Editing an antibody Fv against a NIL domain-containing protein

The target is a NIL domain-containing protein from Actinomycetes.

Target sequence: MTLTTYEIRIVGPVSAGLLAQLGDVTAVELELRTVLTGRFTDQAALHGFLQRLRALGLDLVEVRSVASPEDEGPKLEESP

Starting Fv: VH: QVQLQESGPGLVKPSETLSLTCTVSGFSVTDYELHWVRQAPGKGLEWLGVIFPSGSTTYNTPFTSRLTISVDTSKNQFSLKLSSVTAADTAVYYCARLLQPGDPHWGQGTLVTVSS VL: EIVLTQSPDFQSVTPKEKVTITCRASQSIGLHLHWYQQKPDQSPKLLIKHAKTLQSGIPSRFSGSGSGTDFTLTINSLEAEDAATYYCQQDKTTRLTFGQGTKLEIK

The two are predicted to dock like this:
């Protein structure tokens, strides 16, 4: 199983109750933004999560994939 | 338009169970965190608990043994039961949809008096 | 449990004066503090969310400041209609808490 870690930056603080509804993510509050870090099995899982954020009235600023120790697998030789 | 309205008996005898219903319109009870808050006469606001869309509940610590919050999805209502009441439970009871998602909406409040 | 302590408990105020109400949290809550106004026999009304953000429809004489543990609600030029009780409230945890309230009366 391969999980990809994403950082998802949204506008403003997010209450503890709403964070509890978002599932298995961690959150850090930075400068009137909340950065959610979550692990997703594929693009469909990610897009479903982003739709949930939109349905909850949370405004998306940025989505990016990030390296995580738990995502380590065979290293690819291809580099820029 | 979002509205919440509390209903139930205004007088409850000591040691009995206080039971209130919040009737909701303009949104589904399954989509929002739903709260009960009370206010004793002349006193401040006291948060009682919340029920989440999942059906999970979280209660204020002094009430964990006496409080039950539940949802009736067919009637679009949620309810509060507080067992073993005393005069200290006399208060105005509010149901509310609080901040996130969206803006807060409060019911008008209903006074419940605990007296013989 | 996060305790919110407001100061003062009560204040008698002349119209047009500046009013400052403070709220102190027992531990850091970041910006997860909100200010409500409650008039007699009415439900609480949100004035300011996330410490500093003024709600739509609230007069600009209201402002909020602070983060972490120390927060301030300011009414820059008090109007007679501002006589009410003011509460701070936090949602940093799933167990919400309110401050004890600050009652403002008109002299």
């Amino acid at each position: 199983m391969t999980l990809t870690t994403y950082e998802i930056r949204i506008v403003g603080p997010v209450s503890a109750g709403l964070l509890a509804q978002l599932g298995d993510v961690t959150a850090v509050e930075l400068e009137l933004r909340t950065v959610l870090t979550g692990r997703f099995t594929d693009q469909a899982a990610l897009h479903g999560f982003l739709q949930r954020l939109r349905a909850l009235g949370l405004d998306l600023v940025e989505v990016r994939s990030v390296a995580s120790p738990e995502d380590e697998g065979p290293k690819l030789e291809e580099s820029p | 338009q979002v509205q919440l309205q509390e209903s139930g008996p205004g007088l409850v005898k000591p040691s009995e169970t206080l039971s209130l219903t919040c009737t909701v319109s303009g949104f589904s009870v399954t989509d929002y965190e739903l709260h009960w808050v009370r206010q004793a006469p002349g006193k401040g606001l006291e948060w009682l608990g919340v029920i989440f869309p999942s059906g999970s509940t979280t209660y204020n610590t002094p009430f964990t043994s006496r409080l039950t919050i539940s949802v009736d999805t067919s009637k679009n209502q949620f309810s509060l039961k507080l067992s073993s009441v005393t005069a200290a439970d006399t208060a105005v009871y509010y149901c509310a949809r609080l901040l996130q998602p969206g803006d807060p909406h409060w019911g008008q409040g209903t006074l419940v008096t605990v007296s013989s | 449990e996060i305790v919110l302590t407001q100061s003062p408990d009560f204040q008698s105020v002349t119209p047009k004066e500046k009013v400052t109400i403070t709220c102190r949290a027992s531990q850091s809550i970041g910006l997860h503090l909100h200010w409500y106004q409650q008039k007699p026999d009415q439900s609480p009304k949100l004035l300011i969310k996330h410490a500093k953000t003024l709600q739509s429809g609230i007069p600009s004489r209201f402002s909020g400041s602070g983060s972490g543990t120390d927060f301030t609600l300011t009414i820059n030029s008090l109007e007679a209609e501002d006589a009410a009780t003011y509460y701070c409230q936090q949602d940093k945890t799933t167990r919400l808490t309110f401050g004890q309230g600050t009652k403002l009366e008109i002299k």

All structures and effects on binding here are computed rather than measured, and the predictions may be mistaken.

The first trial changes H:phenylalanine 52 to valine (H: and L: mark the antibody's heavy and light chains, each numbered sequentially; unprefixed residues are the target's). The ring, in CDR-H2, rests on Gly17. Predicted affinity falls, so the starting design remains the incumbent, the best design so far. The variant has no reliable pose. Glycine leaves its backbone exposed, and valine may be too short to cover it.

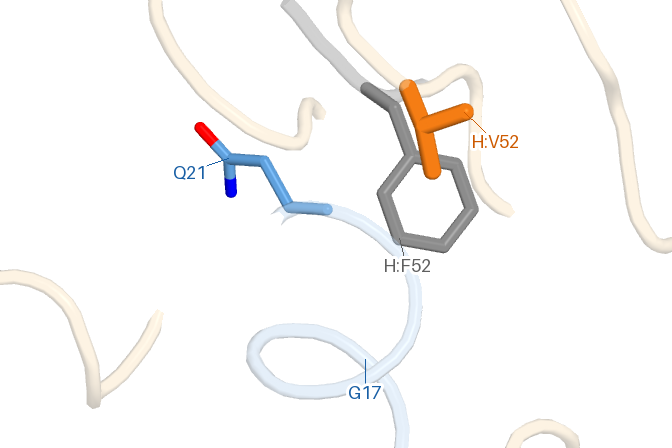
H:phenylalanine 52 to valine, with the old side chain gray, the new one orange, and target residues Gly17 and Gln21 blue. Only one of the repeated predictions is pictured each time, with dashes for its possible hydrogen bonds; the discussion ignores those that don't recur across predictions.

Trial 2 combines H:phenylalanine 52 to leucine, H:proline 53 to leucine and L:histidine 50 to isoleucine. The original CDR-H2 pair touches Gly17 and Gln21, respectively, while the CDR-L2 histidine meets Pro13. Predicted binding is weaker. The new contacts are uncertain, and although these rings may fit better than branched chains, no single edit can be blamed.

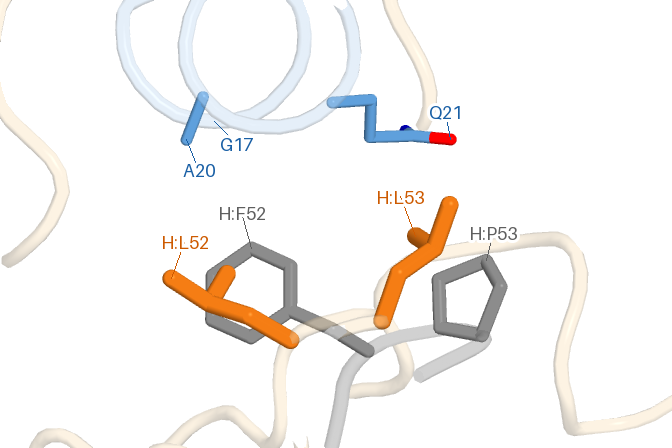
H:proline 53 to leucine and H:phenylalanine 52 to leucine, near Gly17, Ala20 and Gln21.

Trial 3 changes L:aspartate 91 to serine in CDR-L3. The aspartate lies against Ser15 and shares a backbone hydrogen bond with Ala16. The result is a predicted loss, with no dependable pose. Serine could make the same backbone bond, which suggests that the aspartate side chain contributes packing or loop shape.

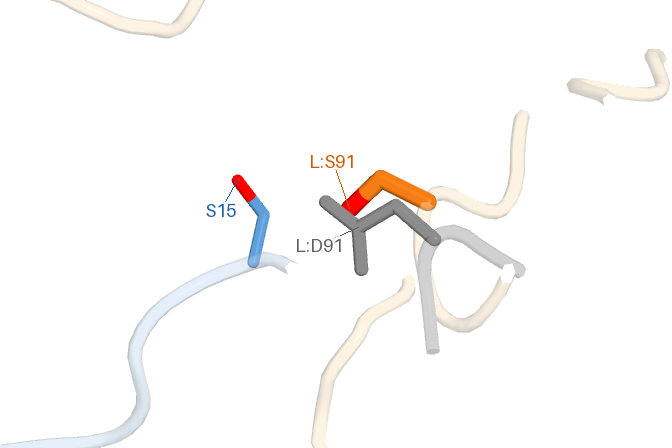
L:aspartate 91 to serine, beside Ser15.

Trial 4 changes H:proline 101 to leucine in CDR-H3, where the proline contacts Leu56. The modelled interaction gets weaker, and the binding geometry is unresolved. Leucine is also hydrophobic, so the missing feature may be proline's compact shape or its restraint on the backbone.

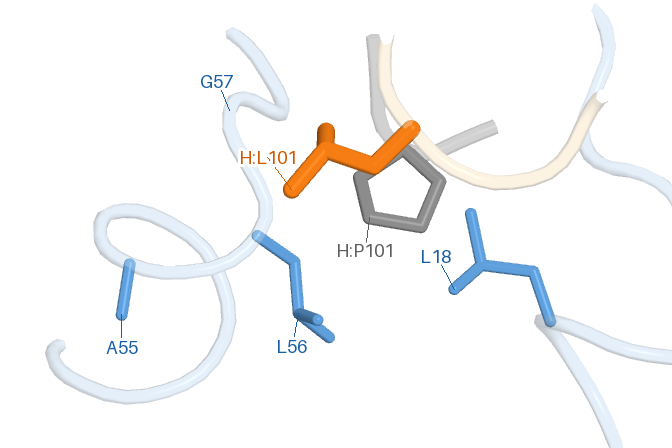
H:proline 101 to leucine, with Leu18, Ala55, Leu56 and Gly57.

Trial 5 changes H:glutamine 100 to tyrosine. This CDR-H3 glutamine hydrogen-bonds to the backbones of Pro13 and Ser15 and to the Ser15 side chain, and it lies against Val14, Ser15 and Leu18. Predicted affinity falls. The tyrosine cannot be placed with confidence, but a rigid ring is unlikely to reproduce the bonds of a flexible amide.

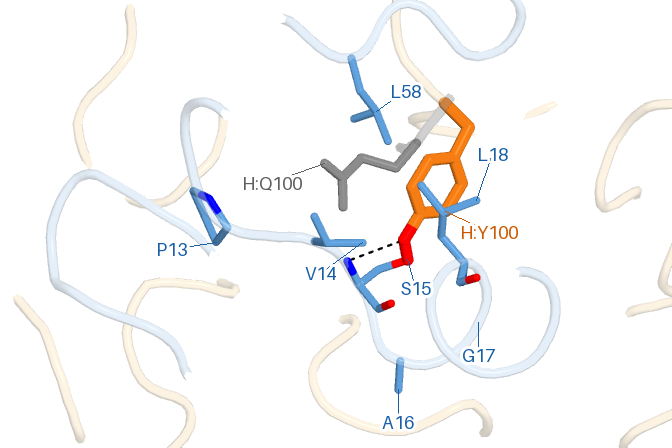
H:glutamine 100 to tyrosine, with Pro13 through Leu18 and Leu58.

Trial 6 changes L:glycine 30 to aspartate, at a CDR-L1 position without lasting target contact. Predicted binding is weaker, and no clear pose emerges. Contacts do not explain this, though the loop may need glycine's flexibility, or the new charge may repel Glu29.

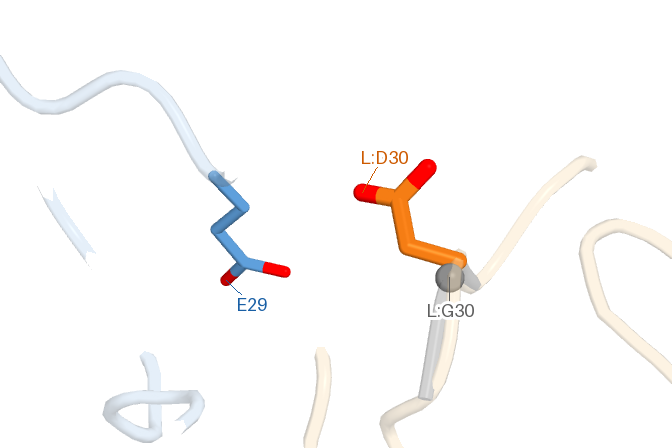
L:glycine 30 to aspartate, with Glu29.

Trial 7 combines H:glutamate 33 to lysine, H:proline 53 to glutamine and L:histidine 32 to valine. The CDR-H1 glutamate touches Gly17 and hydrogen-bonds to Gln21 and the Leu18 backbone, and the proline meets Gln21. The CDR-L1 histidine contacts Pro13, Val14 and Glu29, hydrogen-bonding to the last. The predicted loss is large. No trustworthy pose remains, perhaps because polar contacts on both chains are disturbed at once.

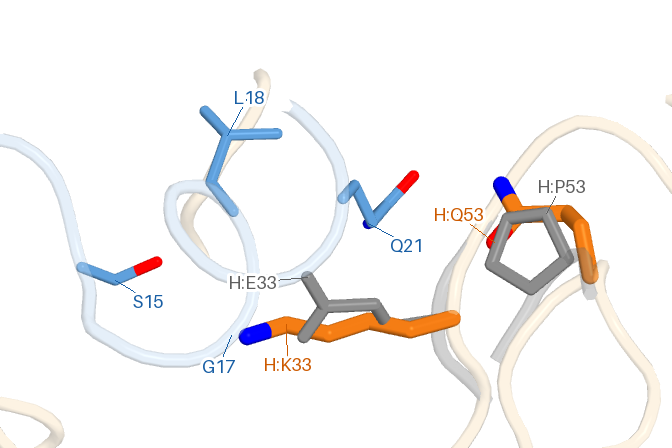
H:glutamate 33 to lysine and H:proline 53 to glutamine, overlaid on the incumbent's pose near Ser15, Gly17, Leu18 and Gln21.

Trial 8 combines H:glutamate 33 to leucine, H:glutamine 100 to tyrosine and H:glycine 102 to leucine. The glutamate bonds to Leu18 and Gln21 and the glutamine to Pro13 and Ser15, while the CDR-H3 glycine has no persistent contact. Predicted affinity rises, and all three edits enter the incumbent.

H:Leu33 still touches Gly17 and uses its backbone to hydrogen-bond to Gln21, H:Tyr100 bonds to Ser15 through its own backbone, and H:Leu102 reaches Leu56, Gly57 and Leu58. Elsewhere, the H:Asp31 backbone bonds to Gln21, H:Phe52 gains Ala20, and H:Tyr32 meets Leu56 as H:Pro101 leaves it. Covering the hydrophobic patch around Leu56 is a plausible benefit, but no edit can take the credit alone. The tyrosine that gives a predicted loss in trial 5 may be either outweighed or accommodated here.

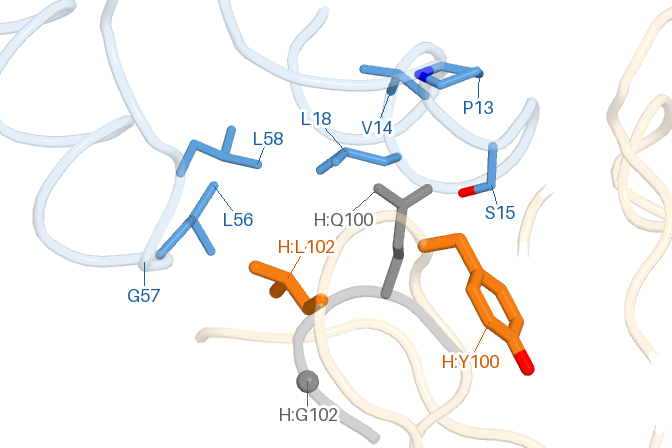
H:glutamine 100 to tyrosine and H:glycine 102 to leucine, with Pro13 through Ser15, Leu18, and Leu56 through Leu58.

Trial 9 changes H:proline 53 to histidine, replacing a ring that sits against Gln21. The modelled interaction gets weaker. Histidine keeps that contact and adds a hydrogen bond to the Gln21 backbone, so the contacts do not account for the result. The bond may be worth less than proline's stiffening of the loop.

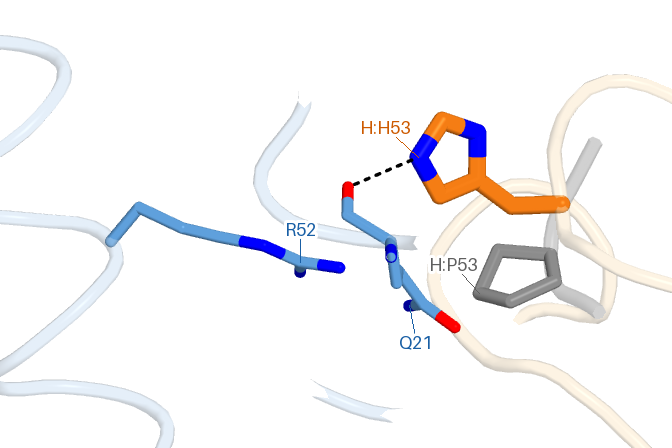
H:proline 53 to histidine, with Gln21 and Arg52.

Trial 10 changes L:threonine 94 to leucine in CDR-L3, where the threonine rests against Ala16. Predicted binding is stronger, and the edit is kept. Leucine only grazes Ala16 and Gly17, leaving the gain without a clear structural explanation. A nonpolar side chain may simply suit these small nonpolar neighbours better.

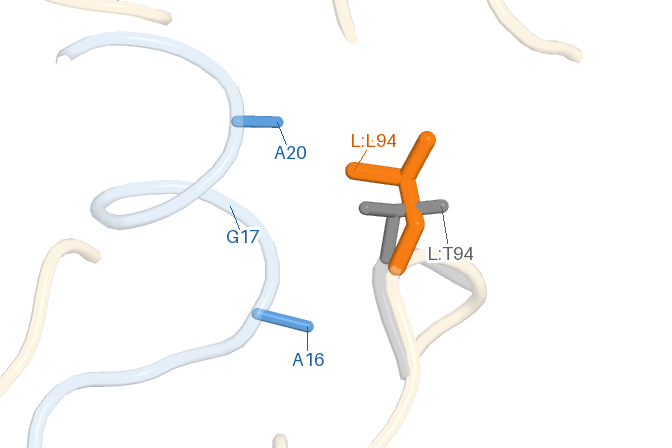
L:threonine 94 to leucine, near Ala16, Gly17 and Ala20.

Trial 11 changes H:leucine 33 to arginine. The leucine covers Gly17 while its backbone bonds to Gln21. Predicted affinity falls sharply, and the complex has no convincing arrangement. Together with the lysine in trial 7, this suggests that a site accepting glutamate or leucine is poorly suited to a long, positive side chain.

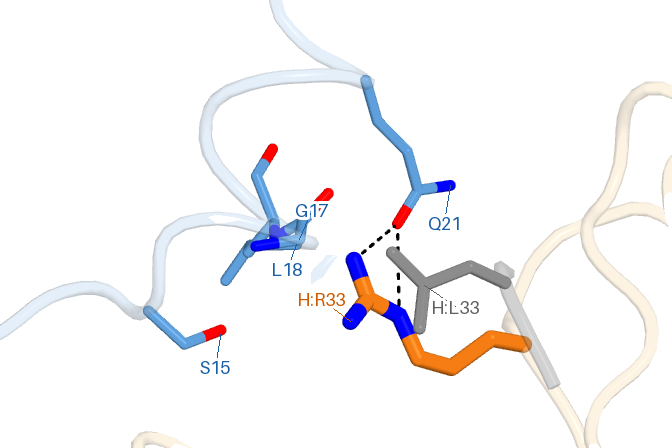
H:leucine 33 to arginine, with Ser15, Gly17, Leu18 and Gln21.

Trial 12 changes L:lysine 92 to tyrosine, at a CDR-L3 position that just brushes Ala16. Predicted binding is much weaker. The variant's pose is uncertain, and so faint an original contact cannot explain the drop. Losing the positive charge or adding a bulky ring could be responsible.

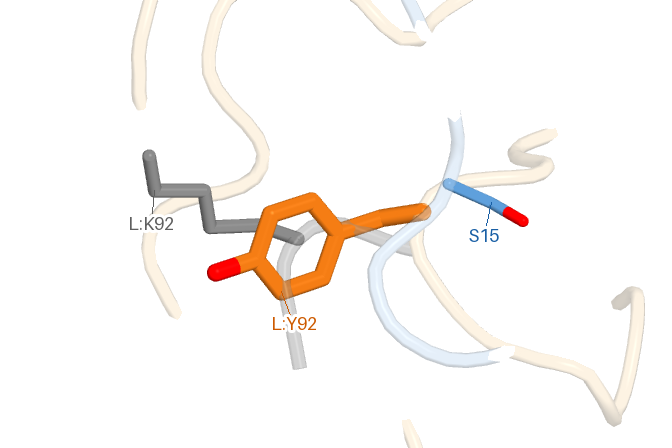
L:lysine 92 to tyrosine, beside Ser15.

Trial 13 combines H:tyrosine 32 to glutamine, H:proline 101 to methionine and L:aspartate 91 to threonine. In the incumbent, the CDR-H1 tyrosine lies on Leu56 and bonds to the Ala55 and Leu56 backbones, the proline touches Val14 and Leu58, and the aspartate engages Ser15 and Ala16. A large predicted loss follows, with no settled pose. The effects cannot be separated, but trials 3 and 4 also suggest that the aspartate and proline are hard to replace.

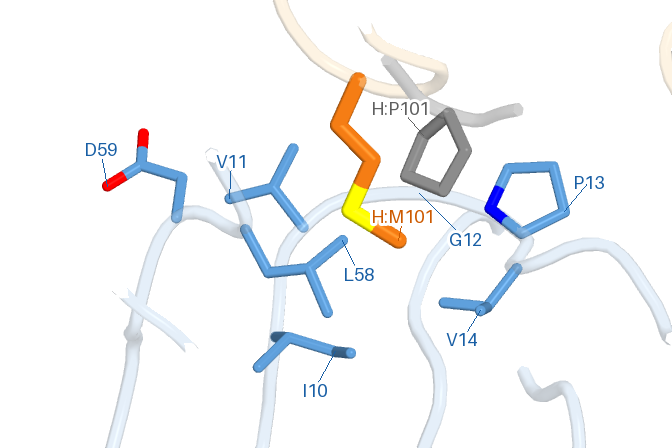
H:proline 101 to methionine, with Ile10 through Val14, Leu58 and Asp59.

Trial 14 changes L:threonine 93 to asparagine in CDR-L3. The threonine makes only glancing contact with Ala16. The modelled interaction gets far weaker. No reliable new contacts are available to explain why, but threonine's branching close to the backbone may help shape the loop that presents L:Asp91.

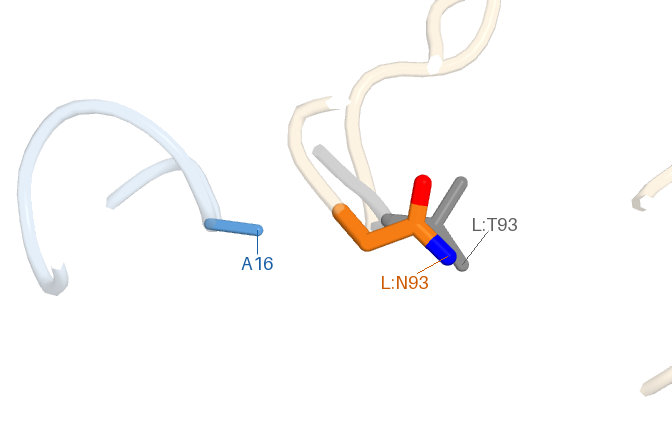
L:threonine 93 to asparagine, overlaid on the incumbent's pose beside Ala16.

Trial 15 changes H:leucine 99 to isoleucine in CDR-H3, where the leucine meets Leu18. This brings a predicted gain and a new incumbent. Isoleucine keeps the Leu18 contact, while L:Lys92 gains a salt bridge to Glu29. Moving a methyl branch may adjust how the whole Fv sits, letting charges pair elsewhere.

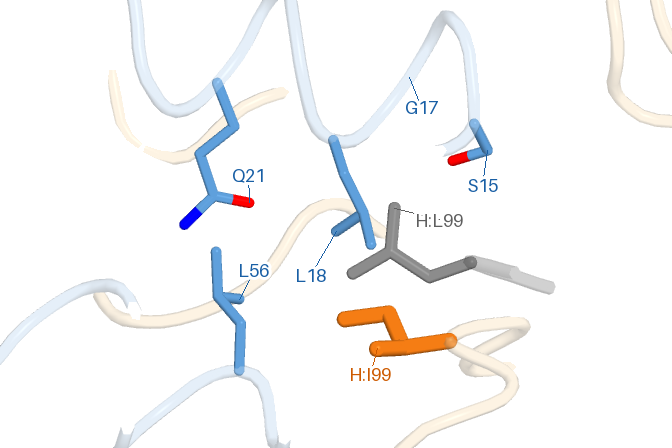
H:leucine 99 to isoleucine, with Ser15, Gly17, Leu18, Gln21 and Leu56.

Trial 16 changes H:leucine 102 to tryptophan, replacing a side chain that lies against Leu56 and Gly57. Predicted affinity falls steeply, and the incumbent stands. Tryptophan merely skims Pro13. H:Tyr32 loses its packing against Leu56, H:Leu33 its bond to Gln21, and L:Lys92 its salt bridge. The large ring probably does not fit and displaces the wider interface.

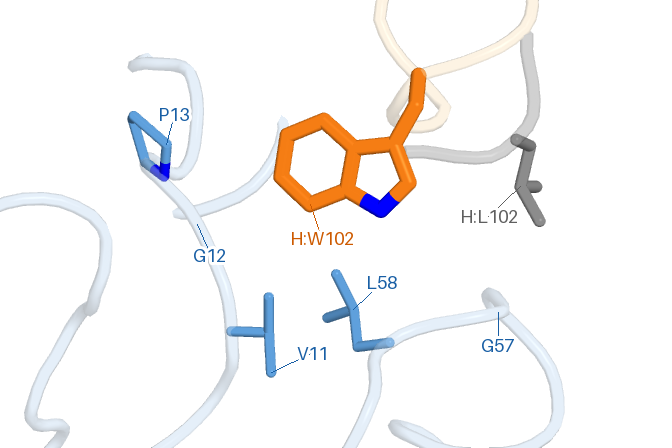
H:leucine 102 to tryptophan, with the incumbent overlaid on the new pose near Val11, Gly12, Pro13, Gly57 and Leu58.

The best design is the incumbent from trial 15, carrying H:Leu33, H:Ile99, H:Tyr100, H:Leu102 and L:Leu94. Its predicted binding is far stronger than that of the starting Fv, and its interface is modelled with confidence.

Final Fv: VH: QVQLQESGPGLVKPSETLSLTCTVSGFSVTDYLLHWVRQAPGKGLEWLGVIFPSGSTTYNTPFTSRLTISVDTSKNQFSLKLSSVTAADTAVYYCARLIYPLDPHWGQGTLVTVSS VL: EIVLTQSPDFQSVTPKEKVTITCRASQSIGLHLHWYQQKPDQSPKLLIKHAKTLQSGIPSRFSGSGSGTDFTLTINSLEAEDAATYYCQQDKTLRLTFGQGTKLEIK

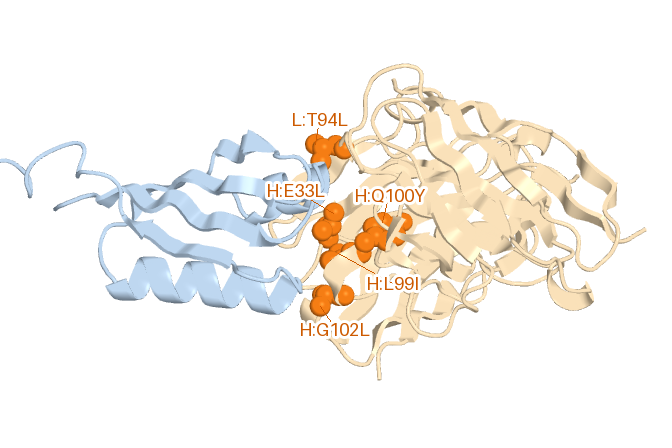
The final complex, with the target pale blue, the binder pale orange, and side chains that differ from the start as orange spheres.

Against this target, the predictions favor medium-sized hydrophobic side chains over Leu18 and the stretch from Leu56 to Leu58. H:Ile99, H:Pro101 and H:Leu102 provide them, while H:Tyr32 adds a ring against Leu56 and a bond to the Ala55 backbone. Along the helix bearing Ala16, Gly17, Ala20 and Gln21, they favor nonpolar cover from L:Leu94 and H:Leu33, the aromatic H:Phe52 and the rigid H:Pro53. H:Leu33, H:Tyr100 and H:Leu102 improve on the original residues only as a tested set, and the tyrosine has no steady contact in the final model.

Much of the favored hydrogen bonding uses the antibody's backbone, from H:Asp31 and H:Leu33 to Gln21 and from L:Asp91 to Ala16. The acidic Glu29 is met by a hydrogen-bonding L:His32 and a positive L:Lys92, while the rings of L:His32 and L:His50 cover Pro13.

The predictions disfavor a long positive side chain in place of H:Leu33, a bulky ring in place of H:Leu102 or L:Lys92, smaller residues at H:Phe52 or L:Asp91, and replacement of either interface proline. They also favor keeping L:Gly30 and L:Thr93, where the edits tried bring predicted losses despite little or no contact with the target.